User: A tyrosine on one helix of this target sits among several of the starting binder's side chains. The target is a LAGLIDADG homing endonuclease from Thanatephorus cucumeris, and the binder is a 66-residue minibinder.

Target: MYFKSYSLFCFTELYELFYTASGKKVVPLNIGELLTPIGLAYWIADDGCFCKSSQRVILCTDSFTLKEVNLLLEALNNKWNLESYRVSKGSGYRIVVPRRSLSILQSLLGPIMPPMMLHKVGL

Starting binder: SKEEVKKLINFLFFMEKKEYRFLRRYFKESGKDPDSEESKKFVKKILKLYIEQKNIILKEIKKLLN

Predicted starting complex, target first:
Amino acid sequence: MYFKSYSLFCFTELYELFYTASGKKVVPLNIGELLTPIGLAYWIADDGCFCKSSQRVILCTDSFTLKEVNLLLEALNNKWNLESYRVSKGSGYRIVVPRRSLSILQSLLGPIMPPMMLHKVGL
Amino acid sequence: SKEEVKKLINFLFFMEKKEYRFLRRYFKESGKDPDSEESKKFVKKILKLYIEQKNIILKEIKKLLN
């Protein structure tokens, strides 16, 4: 079973041929129009953690610029009313989905995430 | 513009890398056999959802190239 080849094999080859390797982890200006629940599930699965004591989901965005973090916040809040906010962590930032929005996030991602990943959204 | 297209391509690769890591984490942490019918069903479901994500990004790229 191969995971990657059927997903985007052709685009990976085009990227290598068409564009240099610069510009990694760049958040587009219109991310709010592009991001879907599966995309958010992927992001939280990779870079998210759930804080049991505070009942918050924290998304690590340390490598993102402030502008990129704000674009993502606006997308999450406008698309899904998550009331997410930015916190400073060292020289970078993190995004927090507060306890009051946890049920919204769970409804959005619970159907997508497999059982062993449900803990990432407090389930 | 050319810069907007580059950002969208980068975002697409960012999402593709995360899809790969999502599926790899699933098999590594679950211990499931990738060739089982259960695993094939899960991958098919996830790829179908990701195709929807991918098509939204591709549509925006196509719009900017016209």
């Amino acid at each position: 079973m191969y995971f990657k080849s059927y997903s985007l094999f052709c685009f990976t080859e085009l990227y290598e041929l068409f564009y240099t390797a610069s510009g990694k982890k760049v958040v587009p200006l219109n991310i709010g129009e592009l991001l879907t629940p599966i995309g958010l599930a992927y992001w939280i699965a990779d870079d998210g953690c759930f804080c049991k004591s505070s009942q918050r989901v924290i998304l690590c965005t340390d490598s993102f610029t402030l502008k990129e973090v704000n674009l993502l916040l606006e997308a999450l809040n406008n698309k899904w009313n998550l009331e997410s906010y930015r916190v400073s962590k060292g020289s970078g930032y993190r995004i927090v989905v507060p306890r009051r929005s946890l049920s919204i996030l769970q409804s959005l991602l619970g159907p997508i995430m497999p059982p062993m990943m449900l803990h990432k959204v407090g389930l | 513009s050319k810069e907007e297209v580059k950002k969208l391509i980068n975002f697409l690769f960012f999402m593709e890398k995360k899809e790969y890591r999502f599926l790899r984490r699933y098999f590594k942490e679950s211990g499931k056999d990738p060739d089982s019918e259960e695993s094939k069903k899960f991958v098919k479901k996830i790829l179908k959802l990701y195709i929807e994500q991918k098509n939204i990004i591709l549509k925006e790229i196509k719009k900017l190239l016209n």

How do they meet?

Advisor: That tyrosine is target Y42, contacted by binder K18, E19 and F22 from helix 1, and I46 and Y50 from helix 2. Around it lie the target's acidic D46 and nonpolar patches at L34 and I38 and at P114, M116 and M117. All structures and changes in binding here are predictions, not measurements.

User: What do the binder replacements E16Q and R25K do?

Advisor: This variant is inferior by the score, so the start remains the working design. In helix 1, Q16 grazes target S7 instead of L8 and T12. K25 keeps the arginine's contact with target M117 and hydrogen-bonds to the backbone of A45, but sits near the like-charged K120. Binder K18 loses target W43, and binder K45 loses its bond to target P111. Repulsion may contribute, though neither replacement is isolated.

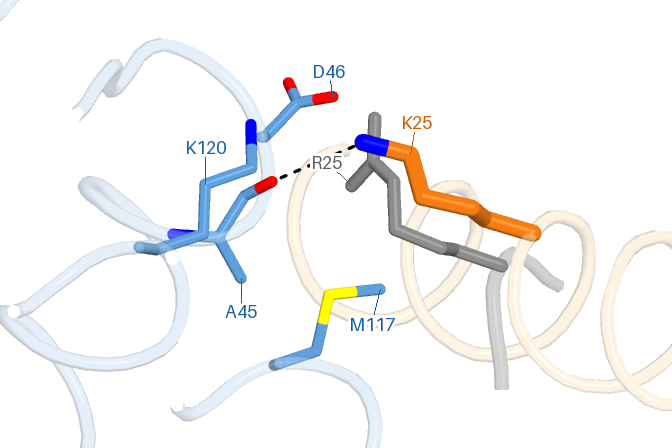
R25K is shown with target A45, D46, M117 and K120, the old side chain in gray, the new in orange and target residues in blue. Here and below, any dashes link polar atoms that lie close in one sampled model; the text counts only contacts that most of the models share.

User: And L8N with F14M?

Advisor: The pair is far superior by the score and becomes the working design. In helix 1, L8 rested against target P28, whereas N8 hydrogen-bonds to the loop residue N30. F14 lay against target W43 and F64, while M14 only brushes V26. Binder M15 and K18 also leave W43, but E4 bonds to the backbone of target L29, and Q53 and I57 gain target I38 and L34. The binder seems to settle differently, and the credit cannot be divided.

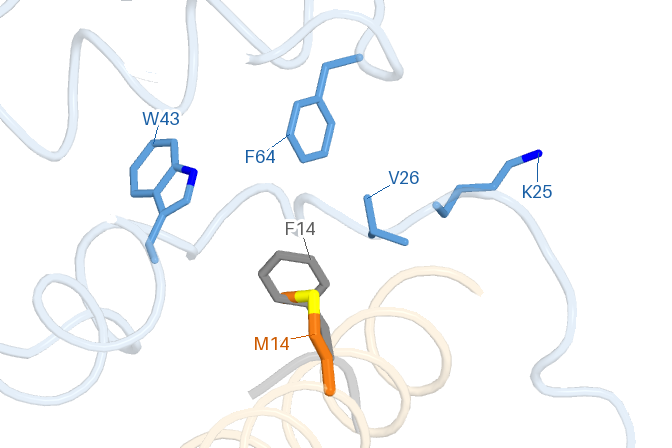
F14M is shown with target K25, V26, W43 and F64.

User: What about E29R?

Advisor: By the score it is far inferior. Both side chains at this helix 1 position touch target M116, while binder Q53 loses target I38. The charge reversal may be unfavorable, but the contacts hardly explain so large a drop.

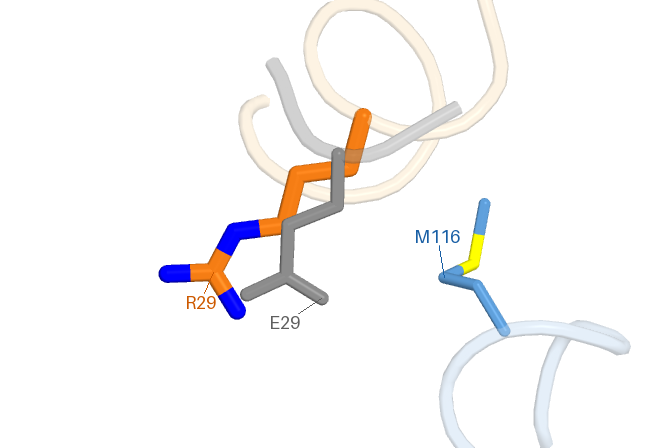
E29R is shown with target M116.

User: How does F13E fare?

Advisor: It is far inferior by the score. Binder F13, in helix 1, lies against target F11 and Y15, and with glutamate there the binder cannot be placed reliably. A carboxylate is probably a poor partner for those aromatic rings.

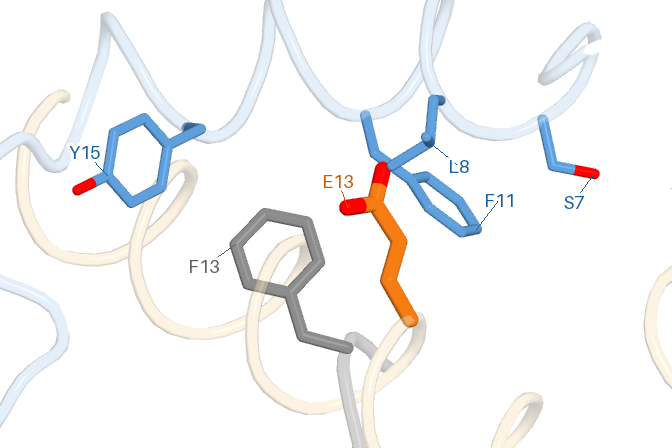
F13E, laid onto the earlier design's pose, is shown with target S7, L8, F11 and Y15.

User: And K45E with I46F, in helix 2?

Advisor: The score rates this variant far inferior. K45 donated a hydrogen bond to the backbone of target P111, which glutamate cannot do, and E45 finds no lasting partner. F46 rests on target Y42, where isoleucine only skimmed I38, Y42 and I112, and binder Q53 gains a bond to the backbone of target G39. The lost lysine bond or the added bulk could be responsible.

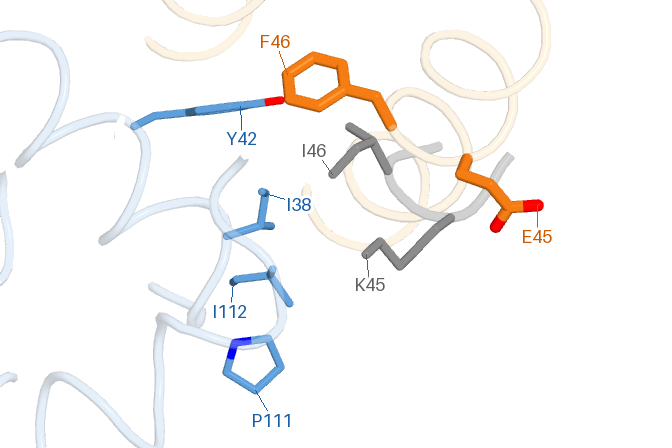
I46F and K45E are shown with target I38, Y42, P111 and I112.

User: What happens with Y26F and Q53E?

Advisor: Together they are far inferior by the score, and the pose becomes uncertain. Y26, in helix 1, covered target P114 and M116. Q53, in helix 2, hydrogen-bonded to the target backbone at L34 and T36 and to the T36 side chain. Glutamate lacks the amide's donor group, a plausible cause, although removal of the tyrosine hydroxyl may also matter.

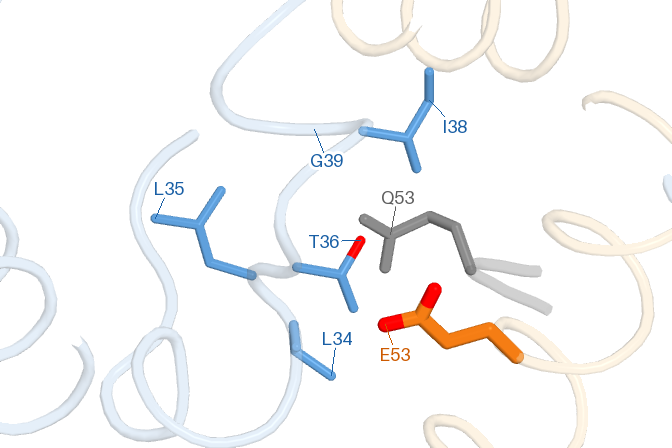
Q53E, laid onto the earlier design's pose, is shown with target L34, L35, T36, I38 and G39.

User: What does E16A do?

Advisor: It comes out far inferior by the score. In the working design, binder E16 leans on target F11, and the alanine variant has no dependable placement. Alanine suits a helix well, so lost reach or charge is a likelier cause.

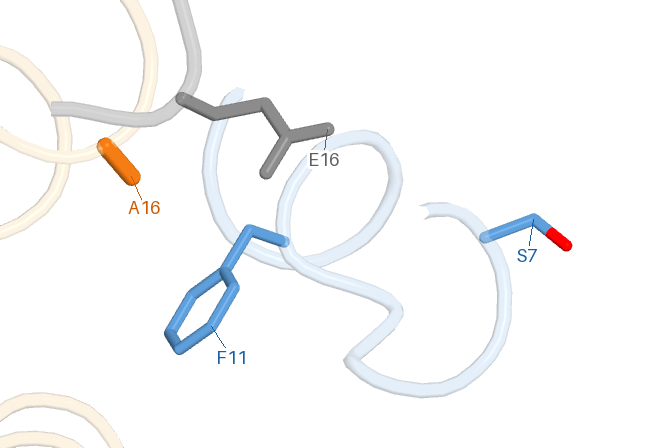
E16A is shown with target S7 and F11.

User: How about N8M with I57K?

Advisor: This combination is far inferior by the score, with no trustworthy pose. Methionine cannot reproduce the hydrogen bond from binder N8 to target N30, and lysine puts a charge in helix 2 where I57 met the nonpolar target L34. Either could account for the decline.

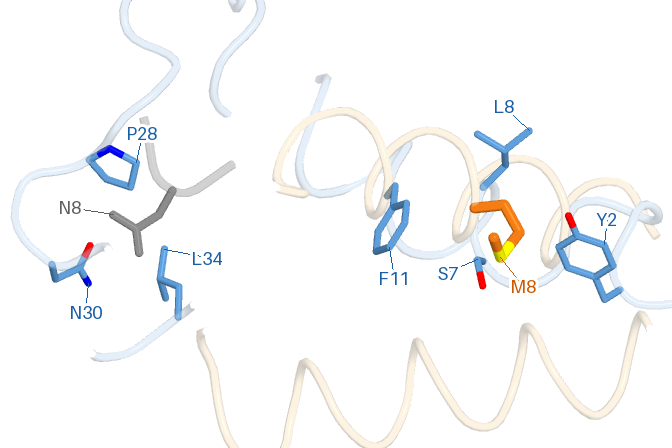
N8M, laid onto the earlier design's pose, is shown with target Y2, S7, L8, F11, P28, N30 and L34.

User: And F13M?

Advisor: The score puts it about level with the working design, which keeps F13. Methionine retains the contact with target Y15, though not with target F11. Taken with the glutamate result, this suggests that the position needs nonpolar bulk but not necessarily a ring.

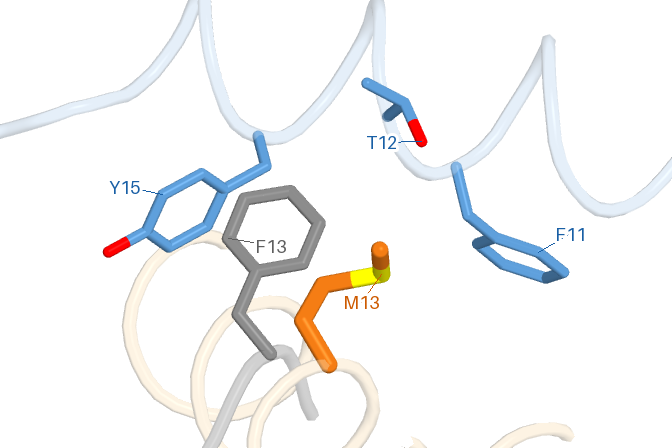
F13M is shown with target F11, T12 and Y15.

User: What about N10I with E16D?

Advisor: By the score the pair is far inferior, and its position on the target is unresolved. In helix 1, N10 touched target A21 and E16 touched target F11. Aspartate keeps the charge but shortens the reach, while isoleucine replaces a polar amide with a branched hydrocarbon. Their effects cannot be separated.

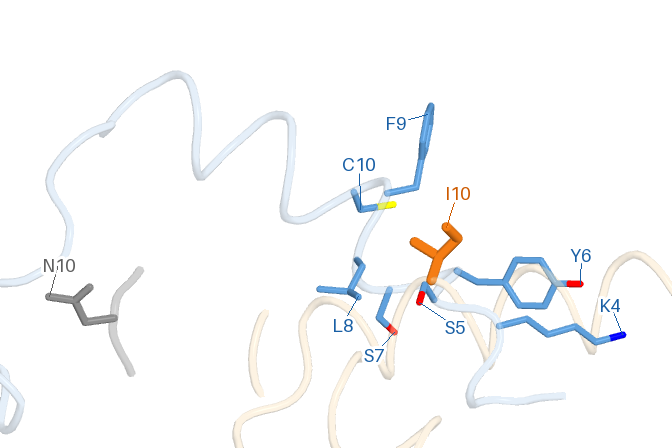
N10I, laid onto the earlier design's pose, is shown with target K4, S5, Y6, S7, L8, F9 and C10.

User: How does S30I compare?

Advisor: It is far inferior by the score. Binder S30, late in helix 1, makes only glancing contact with target M116, yet isoleucine leaves the pose in doubt. There may be too little room for a branched side chain, though the contacts do not establish that.

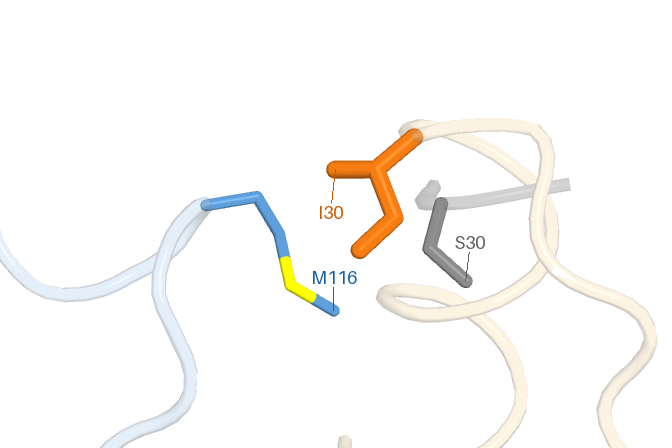
S30I, laid onto the earlier design's pose, is shown with target M116.

User: And N8A?

Advisor: The result is far inferior by the score. Alanine loses the hydrogen bond to target N30 and holds no other contact. Binder E60 picks up N30 instead but leaves target E33, and binder I57 leaves target L34. This single replacement shows that the predictions depend on N8, probably through its amide.

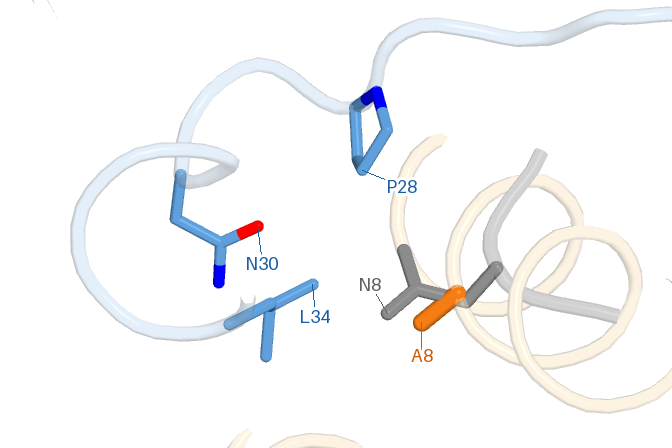
N8A is shown with target P28, N30 and L34.

User: What does L47M do?

Advisor: The score finds it far inferior. Neither residue at this helix 2 position keeps in touch with the target, so the contacts offer no explanation. An effect on the binder's own packing is possible.

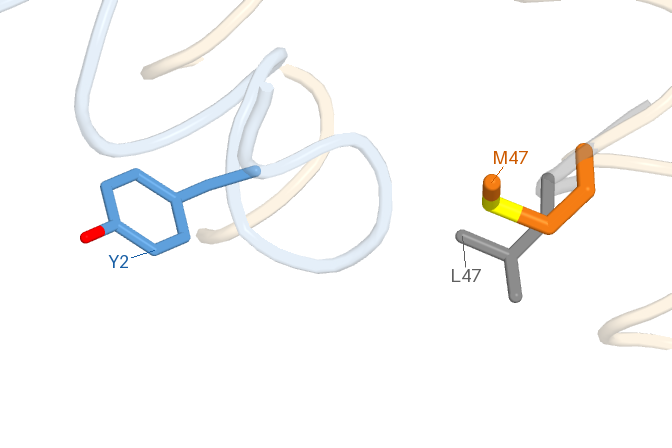
L47M is shown with target Y2.

User: And R21A?

Advisor: It is inferior by the score, plainly but not drastically. R21, in helix 1, forms a salt bridge with target D46, while alanine has neither the charge nor the reach to engage it. Losing that pairing is the likely cost.

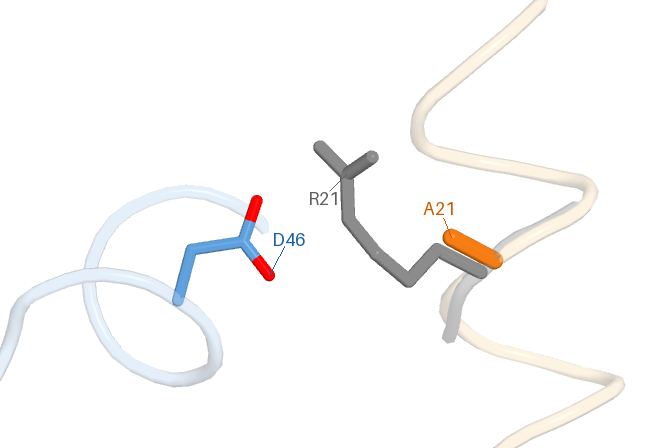
R21A is shown with target D46.

User: What about E3S with K54I?

Advisor: The score is essentially unchanged, and neither is carried forward. Position 3 in helix 1 and position 54 in helix 2 have no persistent target partner before or after, which may explain the tolerance. Binder F11 loses target P28 without an evident net penalty.

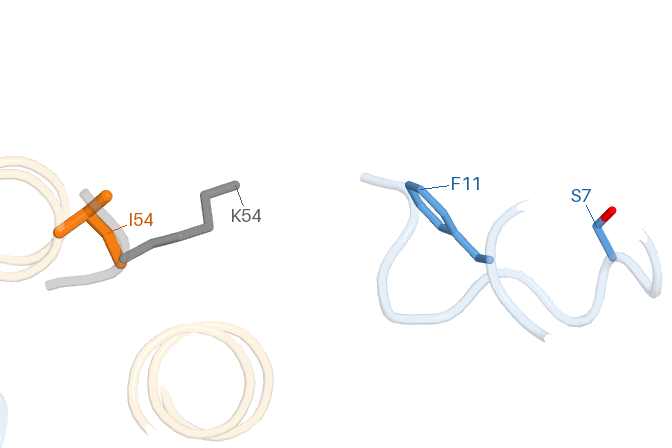
K54I is shown with target S7 and F11.

User: How does E16F fare?

Advisor: By the score it is far inferior. A ring might be expected to suit target F11, which binder E16 touches, but no reliable pose emerges. Every variant that changes E16 has declined, though only alanine and phenylalanine are tested alone. Glutamate's combination of length and charge may be what matters.

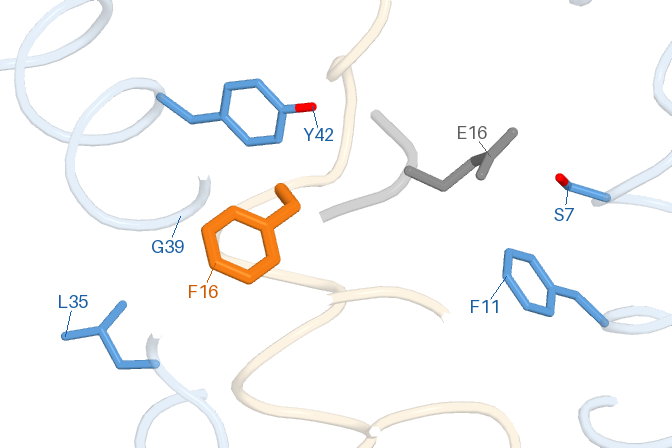
E16F, laid onto the earlier design's pose, is shown with target S7, F11, L35, G39 and Y42.

User: And E19H?

Advisor: This variant is superior by the score and becomes the working design. In helix 1, E19 simply rested against target Y42, while H19 keeps that contact and adds a hydrogen bond. Binder I46 gains firmer contact with target I38, although binder Y50 leaves Y42. Histidine probably suits the tyrosine because it offers both a flat ring and polar nitrogens.

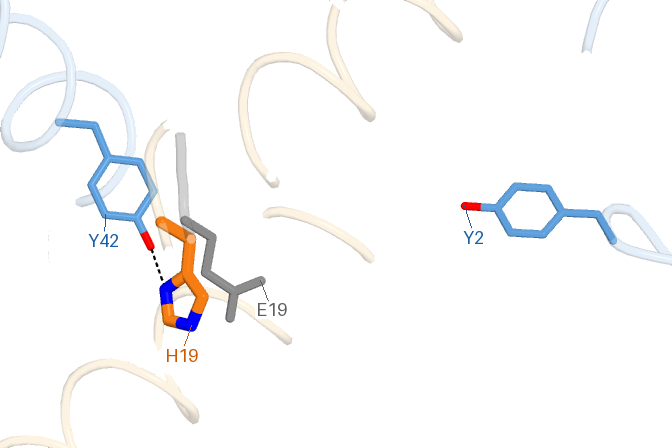
E19H is shown with target Y2 and Y42.

User: What happens with Q53Y?

Advisor: It is about even by the score, so Q53 stays. Tyrosine keeps the bond to the backbone of target L34 and lies along T36, I38 and G39, but gives up the bonds to T36. Binder N10 gains target K24 and binder K18 a salt bridge to target D47, while binder M15 and I46 lose target Y42 and I38, respectively. The gains and losses appear to cancel.

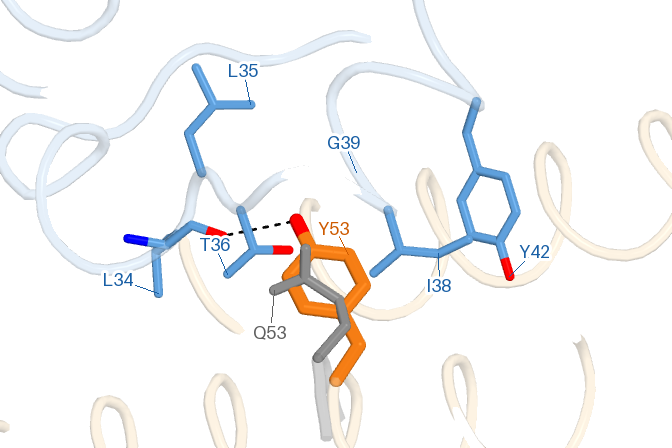
Q53Y is shown with target L34, L35, T36, I38, G39 and Y42.

User: Which design is best overall?

Advisor: The one carrying L8N, F14M and E19H. It is far superior to the start by the score, and its interface is predicted with confidence.

Final binder: SKEEVKKNINFLFMMEKKHYRFLRRYFKESGKDPDSEESKKFVKKILKLYIEQKNIILKEIKKLLN

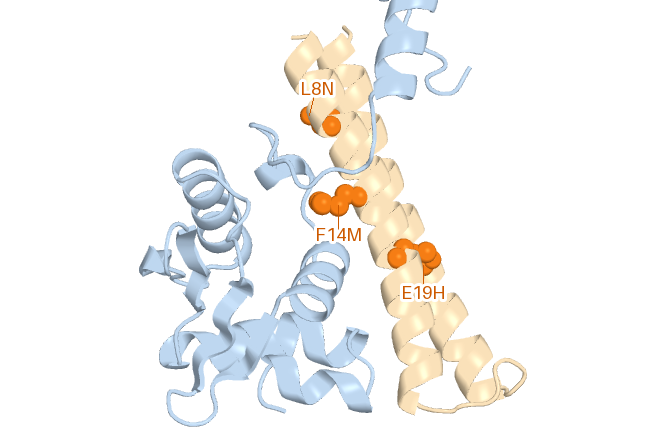
The whole final complex is shown with the target in pale blue, the binder in pale orange and side chains that differ from the start as orange spheres.

User: What does this target want from a binder?

Advisor: The predictions favor nonpolar cover with well-placed polar partners. Target Y42 is surrounded by binder M15, K18, F22 and H19, with the histidine supplying a hydrogen bond. Target N30 favors asparagine at binder position 8, and target D46 favors positive side chains, supplied by K18 and R21.

Binder F22 and Y26 cover the target patch around P114, while I46, L49, I56 and I57 cover the one formed by I38 and L34. Hydrogen-bond donors at binder positions 45 and 53 meet the target backbone at P111 and L34, with glutamine or tyrosine serving at 53. Position 13 accepts phenylalanine or methionine, although its modelled partners shift to target F18 and A21 in the final complex.

The predictions also favor keeping binder E16, E29, S30 and L47, for reasons the contacts leave unclear. They disfavor glutamate at 13, trimming N8 or R21 to alanine and, less certainly because those replacements come in pairs, acidic side chains at 45 and 53 or lysine at 57.